Scientist: The target is PTS sugar transporter subunit IIA from Sporolactobacillus.

Target sequence: MVTLVVATHGNLSEALIHTGKMIFGNMEHVEQVTFNPGEGLENLLAKYTALSSRFDDDGALFLVDLFGGSPYNAASRFVARQPNMDVVTGVNLPMFIEVLGKRLSGGTVEDLVKTAKSSGTEGIKSFRDIFSKQKIANSAKEDEGDALG

Starting minibinder: SKELDKELKKVLKDEKKMKKVKKYVVKYLKKQKLNDPEQIAVQALIRLFKKDPKDGIKAMAEYAKLNPDSKLGKIIEEALLIAAKKVN

Modelled complex:
Amino acid sequence: MVTLVVATHGNLSEALIHTGKMIFGNMEHVEQVTFNPGEGLENLLAKYTALSSRFDDDGALFLVDLFGGSPYNAASRFVARQPNMDVVTGVNLPMFIEVLGKRLSGGTVEDLVKTAKSSGTEGIKSFRDIFSKQKIANSAKEDEGDALG
Amino acid sequence: SKELDKELKKVLKDEKKMKKVKKYVVKYLKKQKLNDPEQIAVQALIRLFKKDPKDGIKAMAEYAKLNPDSKLGKIIEEALLIAAKKVN
């Protein structure tokens, strides 16, 4: 089972994991990393290294908050020579939930990256966009009753 | 359970059986009264099932193993067992 490392500025990682457990239930091989004020790149590298003894042989996927932020920069350096590891940015709850489910199927890090990228964007909706599409669909359906008549 | 593992071993060898299990499991889960978190988790697992029945079966079986005492874990195990027996 691919290990997930959720690494973020501040307590976002803790909140995502807590909420993920409330929704999805028991989670194995999910690690939390917090990047705190006053810390730097070397602190993050040390945290990732310390966690790596618990990584599963299937590899690891880092889910980080911001592209170009310290959690990302440290993670990208950490995984650069590790072919069974990767980093995905922009972690959100839809992404996390979907990845939790997909890895239970035995998916590879590459499979999980694809899942993370698609679900992280598809989980973002605009009410107005949905409402406008539903209104157009309902107008198109008005003519079905006439066809049966 | 050992009974579920036995039945799923037969199902996972046959793509036609896997597609039927998908249909039966989804129907069974839609009939269950689930709270909001449970519904979100089920929909995530159902999305895997719709994309690839093999992935869905594996993920749901593993979920049930990780959550044997939860309401949702028990419902998923039962859904899989009933569906697998119908196609075997």

Colleague: All structures and binding effects here are computed predictions, not measurements.

Scientist: What does Y63H+L66D do in the binder's helix 4?

Colleague: It is predicted to destabilize the complex. H63 keeps tyrosine's hydrogen bond to the target's F24 backbone but loses target L104. D66 still bonds to target N26 but leaves E28, where acids may repel each other. The starting design remains the incumbent.

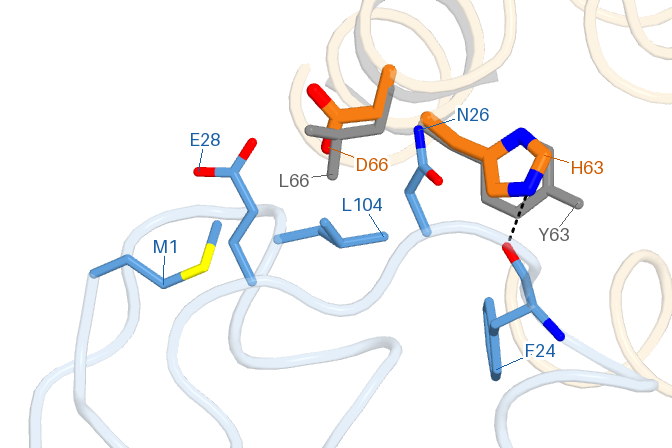
Y63H+L66D near target F24, N26, E28 and L104, with old side chains gray, new ones orange and target residues blue. The close-ups each come from a single predicted structure, whose polar contacts are dashed; the text counts only contacts that most of the models share.

Scientist: And A44H in helix 3, together with L66Y?

Colleague: Predicted affinity is much lower. The binder's A44 only grazes target I97 and E98, so a ring may not fit there. The mutant cannot be placed reliably, which leaves that a guess.

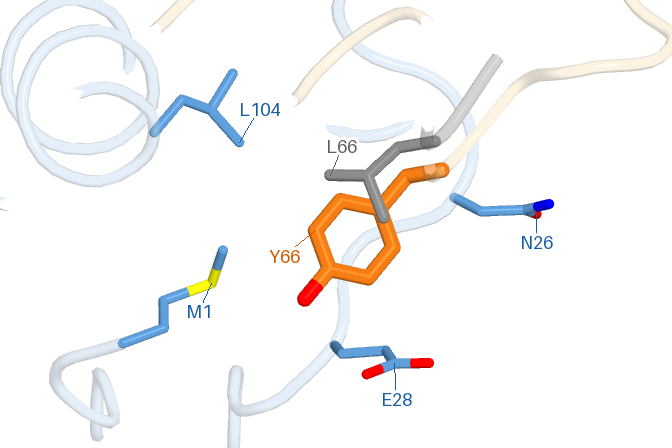
L66Y beside target N26, E28 and L104.

Scientist: What about P37H+A41M, both in helix 3?

Colleague: The calculation disfavors it. H37 adds target M22 to proline's contact with I23, and M41 meets target F24 as alanine does. However, binder L48 and L66 lose target G101 and E28, respectively, suggesting that the extra bulk shifts the binder.

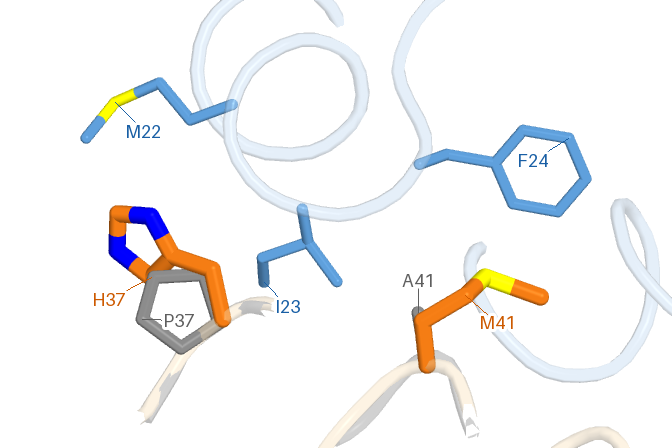
P37H+A41M with target M22, I23 and F24.

Scientist: Suppose we take A41F+K58Y.

Colleague: That is predicted to destabilize the complex greatly. F41 reaches target I23 as well as F24, and Y58, in helix 4, keeps lysine's contact with target S105. But binder Y63 and L66 lose their hydrogen bonds to the target backbone, perhaps because a ring wedges the surfaces apart.

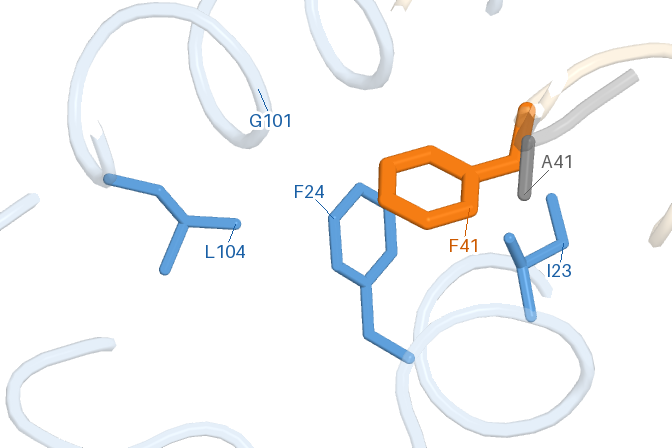
A41F among target I23, F24, G101 and L104.

Scientist: How about L66N+N67L, where helix 4 runs into a loop?

Colleague: Predicted affinity is lower. Both original residues hydrogen-bond to target N26, and neither replacement does. N66 just brushes target L104, while L67 rests against G25. Binder Y63 also loses its bond to F24, so a nonpolar contact seems poor payment for this polar network.

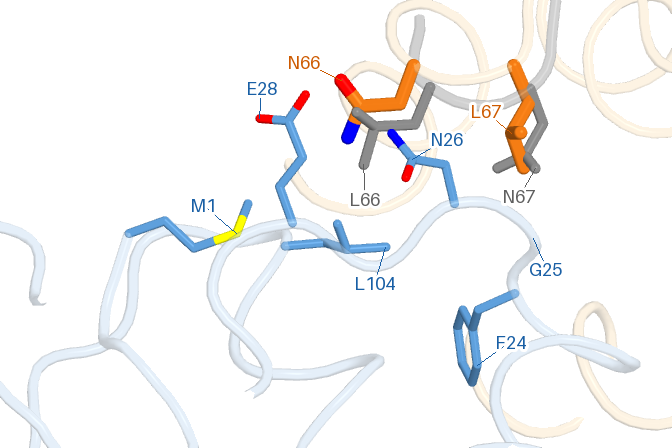
L66N+N67L around target F24, G25, N26 and L104.

Scientist: How does L48S+Y63W fare?

Colleague: It is strongly disfavored by the calculation. In helix 3, leucine covers target G101 and K102, which serine hardly reaches. W63 retains tyrosine's contacts with target F24 and L104. That points toward lost leucine packing, though neither change is isolated.

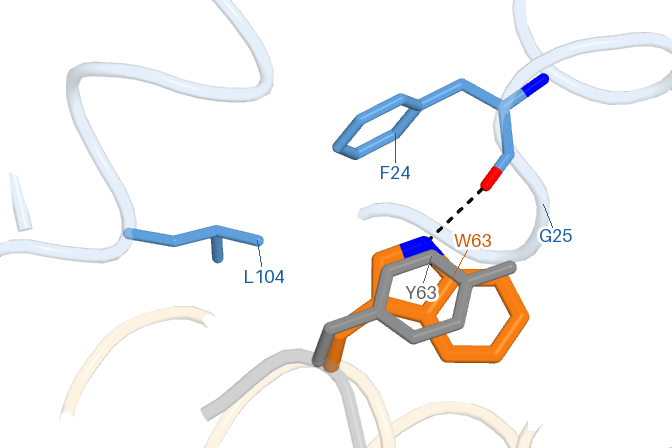
Y63W beside target F24, G25 and L104.

Scientist: And I40L+R47W in helix 3?

Colleague: Predicted affinity falls sharply. L40 still touches target I23. W47 lies against target E98, T115 and S119, but a neutral ring cannot replace arginine's salt bridge to E98. Binder K51 gains a bridge to target E122, yet Y63 and L66 lose their hydrogen bonds.

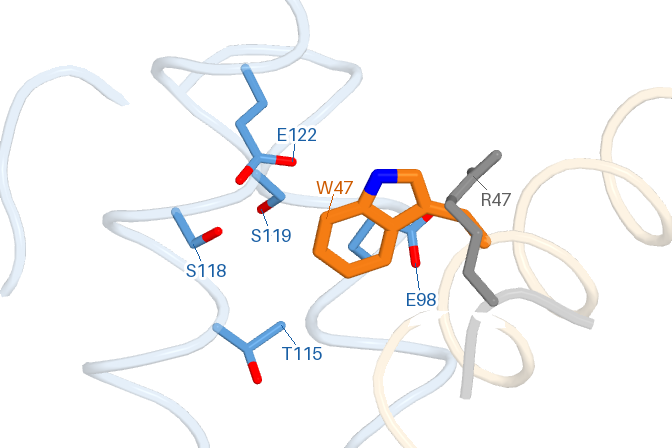
R47W with target E98, T115, S119 and E122.

Scientist: What happens with A41L+A44Y?

Colleague: The calculation heavily disfavors it, and yields no trustworthy bound arrangement. These alanines sit a turn apart, facing target F24 and I97, respectively. Enlarging both may leave helix 3 no room to settle.

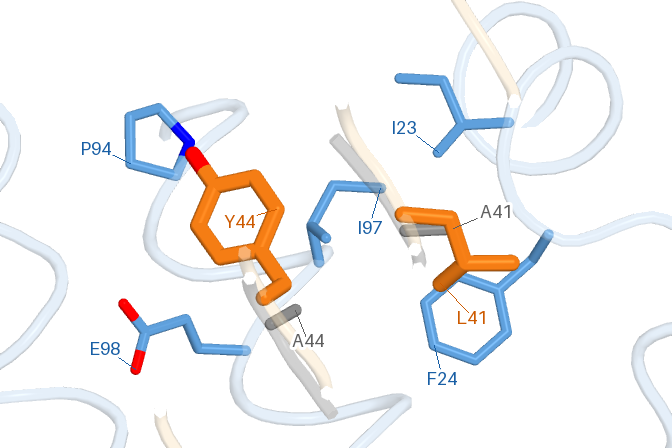
A41L+A44Y near target F24, I97 and E98.

Scientist: What about going smaller, with A41G+D55G?

Colleague: Predicted affinity is lower. G41 has little hold on target F24. In helix 4, G55 gives up aspartate's salt bridge to target K102 and most of its contact with S105. Glycine's flexibility can also weaken helices.

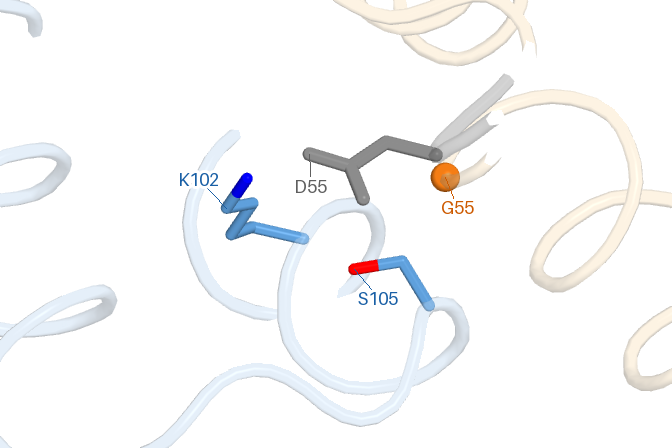
D55G opposite target K102 and S105.

Scientist: And R47N+A59L?

Colleague: It is predicted to destabilize the complex substantially. N47 reduces the salt bridge with target E98 to a hydrogen bond. L59, in helix 4, touches target L104 and S105 just as alanine does, so its bulk finds no new partner. Lost charge pairing or crowding could be responsible.

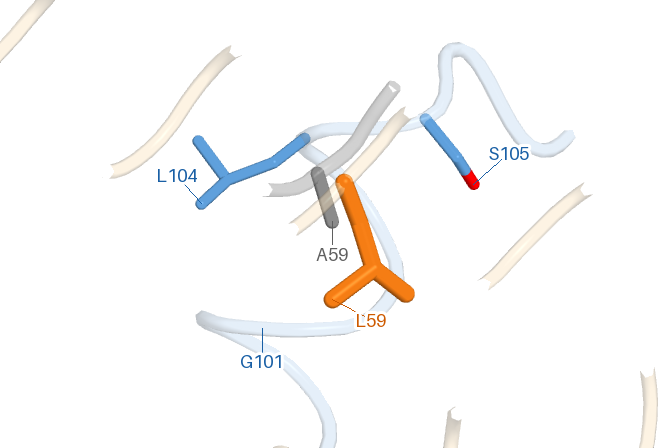
A59L against target G101, L104 and S105.

Scientist: What does A59E+N67M give?

Colleague: Far lower predicted affinity, with no dependable model of the complex. I can only infer that burying a charge beside target L104 is costly, and methionine's side chain cannot reproduce asparagine's hydrogen bond to the N26 backbone.

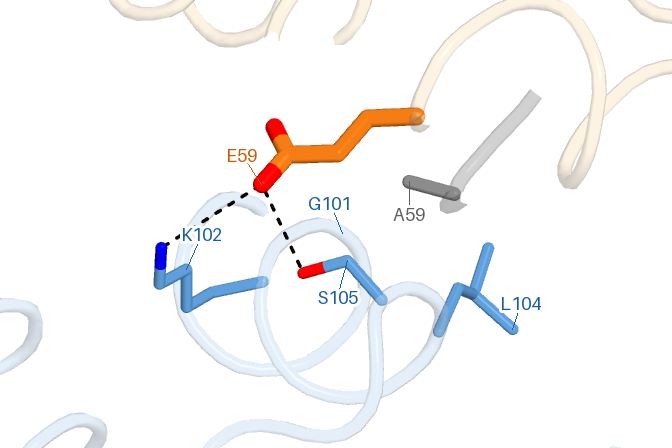
A59E near target K102, L104 and S105.

Scientist: How about P37I+Y63N?

Colleague: Predicted affinity is about unchanged, so the incumbent stays. I37 touches target M22 in addition to I23. N63 loses the ring's packing against target F24 and L104 but preserves the hydrogen bond to F24's backbone. The ring may be dispensable, or isoleucine may compensate.

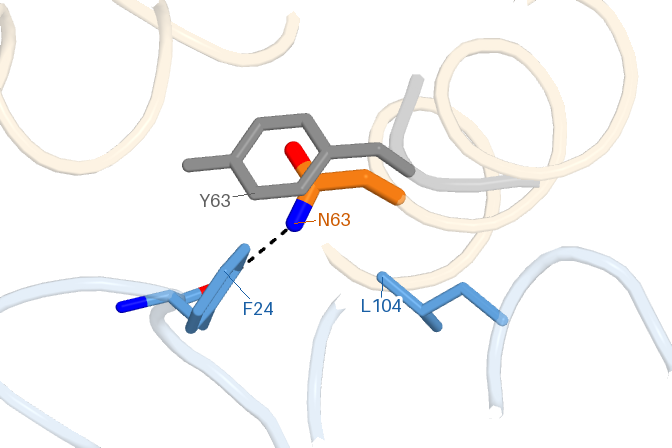
Y63N beside target F24 and L104.

Scientist: And L34F+L66I?

Colleague: The calculation is essentially indifferent, and neither change is kept. Binder position 34, in a loop, has no lasting target contact with either residue. I66 loses target E28 but keeps the bond to N26, which uses the binder's backbone and so need not require leucine.

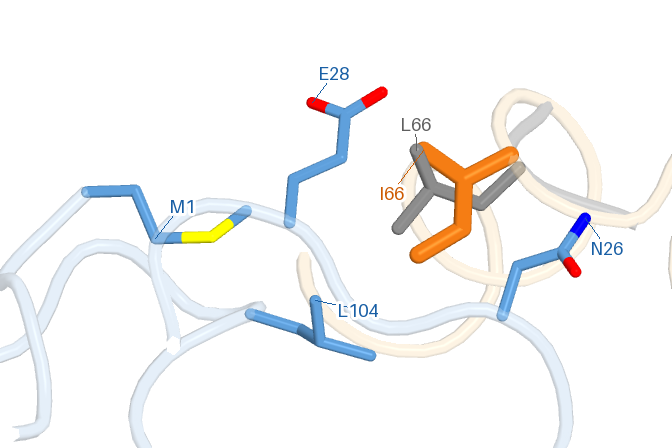
L66I near target N26, E28 and L104.

Scientist: What about L48W+D55K?

Colleague: That is predicted to destabilize the complex severely. W48 stays against target K102 but trades G101 for T115. K55 still touches target S105, but the salt bridge to K102 is gone, and the like charges probably repel.

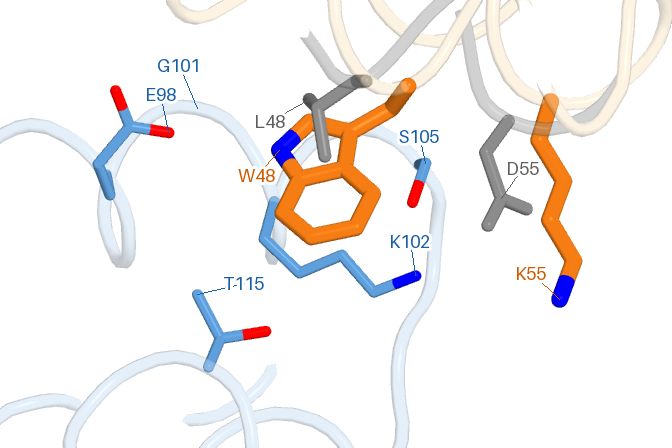
L48W+D55K with target G101, K102, S105 and T115.

Scientist: How does P37Y+A41I compare?

Colleague: It is disfavored by the calculation. Y37 adds target M22 and I41 adds I23, but binder L48 leaves target G101 and Y63 loses its bond to F24. Local gains again appear to disturb the fit elsewhere.

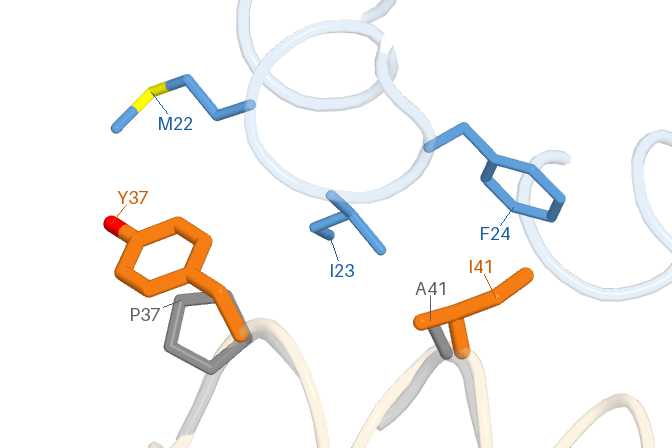
P37Y+A41I against target M22, I23 and F24.

Scientist: And A61G+E62M in helix 4?

Colleague: It is predicted to stabilize the complex, and becomes the incumbent. Position 61 has no persistent target contact before or after. M62 touches target L104 as glutamate does, but a nonpolar side chain plausibly suits that leucine better. The glycine's share cannot be separated out.

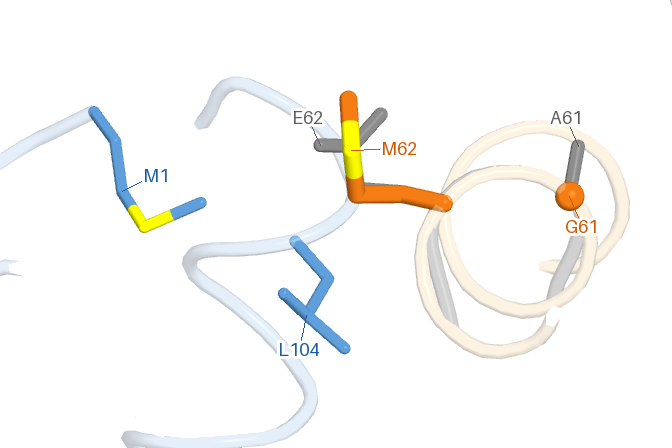
A61G+E62M near target M1 and L104.

Scientist: From there, what does M62S+L66M do?

Colleague: Predicted affinity is lower than the incumbent's. S62 still touches target L104 and adds a hydrogen bond to its backbone. M66 keeps target N26 and E28 while adding M27 and L104. These gains don't explain the decline, though serine does offer less nonpolar surface.

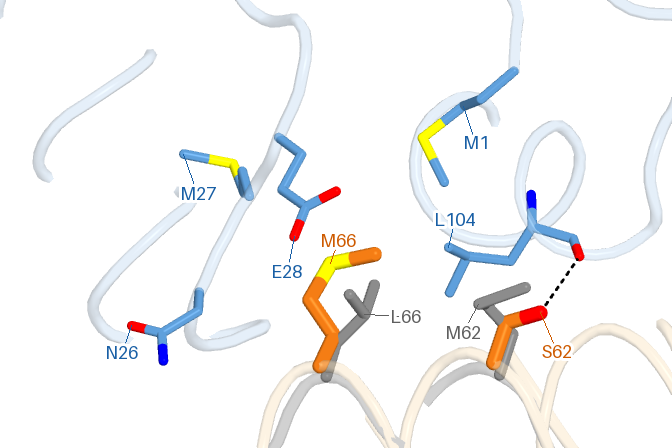
M62S+L66M with target N26, M27, E28 and L104.

Scientist: What about A44R+K58H?

Colleague: The calculation strongly disfavors it. R44 reaches target F24 and I97 and forms a salt bridge with E98, while H58 largely withdraws from target S105. Binder A41 loses its contact with F24, and Y63 its hydrogen bond there. As with histidine and tyrosine at 44, crowding is plausible.

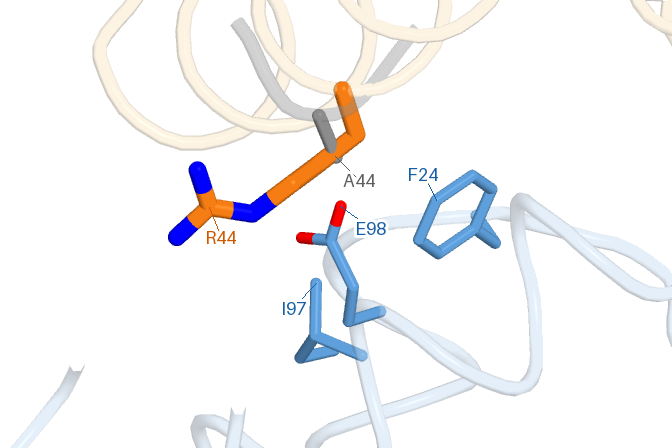
A44R among target F24, I97 and E98.

Scientist: And D36E+P37N in helix 3?

Colleague: Predicted affinity is higher, and this mutant becomes the incumbent. Neither acid at 36 holds onto the target, and N37 touches target I23 as proline does. The contacts offer no explanation, though the start of the helix may sit differently.

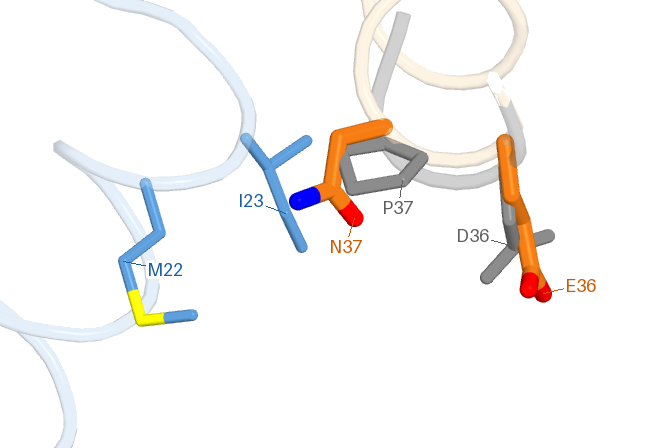
D36E+P37N beside target M22 and I23.

Scientist: Which design is best overall?

Colleague: The one carrying D36E+P37N+A61G+E62M. It is favored over the start, with a confidently modelled interface that preserves the original contacts and has M62 also touching target M1.

Final sequence: SKELDKELKKVLKDEKKMKKVKKYVVKYLKKQKLNENEQIAVQALIRLFKKDPKDGIKAMGMYAKLNPDSKLGKIIEEALLIAAKKVN

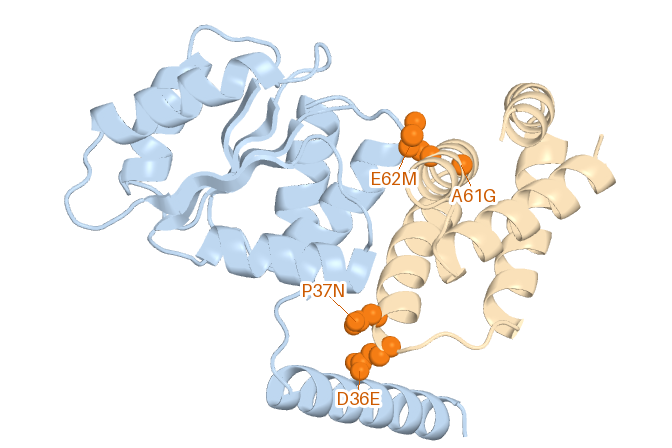
The final complex, with the target pale blue, the binder pale orange and the changed side chains as orange spheres.

Scientist: So what does this target want from a binder?

Colleague: The predictions favor helices 3 and 4 lying close against it, with binder N37 and I40 on target I23, and alanines at 41, 44 and 59. They favor a medium nonpolar residue, L48, over target G101 and K102, and methionine at 62 beside L104. Binder R47 and D55 supply opposite charges for target E98 and K102, with K58 against S105. Binder Y63, L66 and N67 hydrogen-bond to target F24 and N26, and some substitution at 63 and 66 appears tolerable.

Since the changes come in pairs, these preferences are inferences. The calculations argue against enlarging those alanines, breaking the salt bridges, or gaining contacts at the expense of the hydrogen bonds to the target's backbone.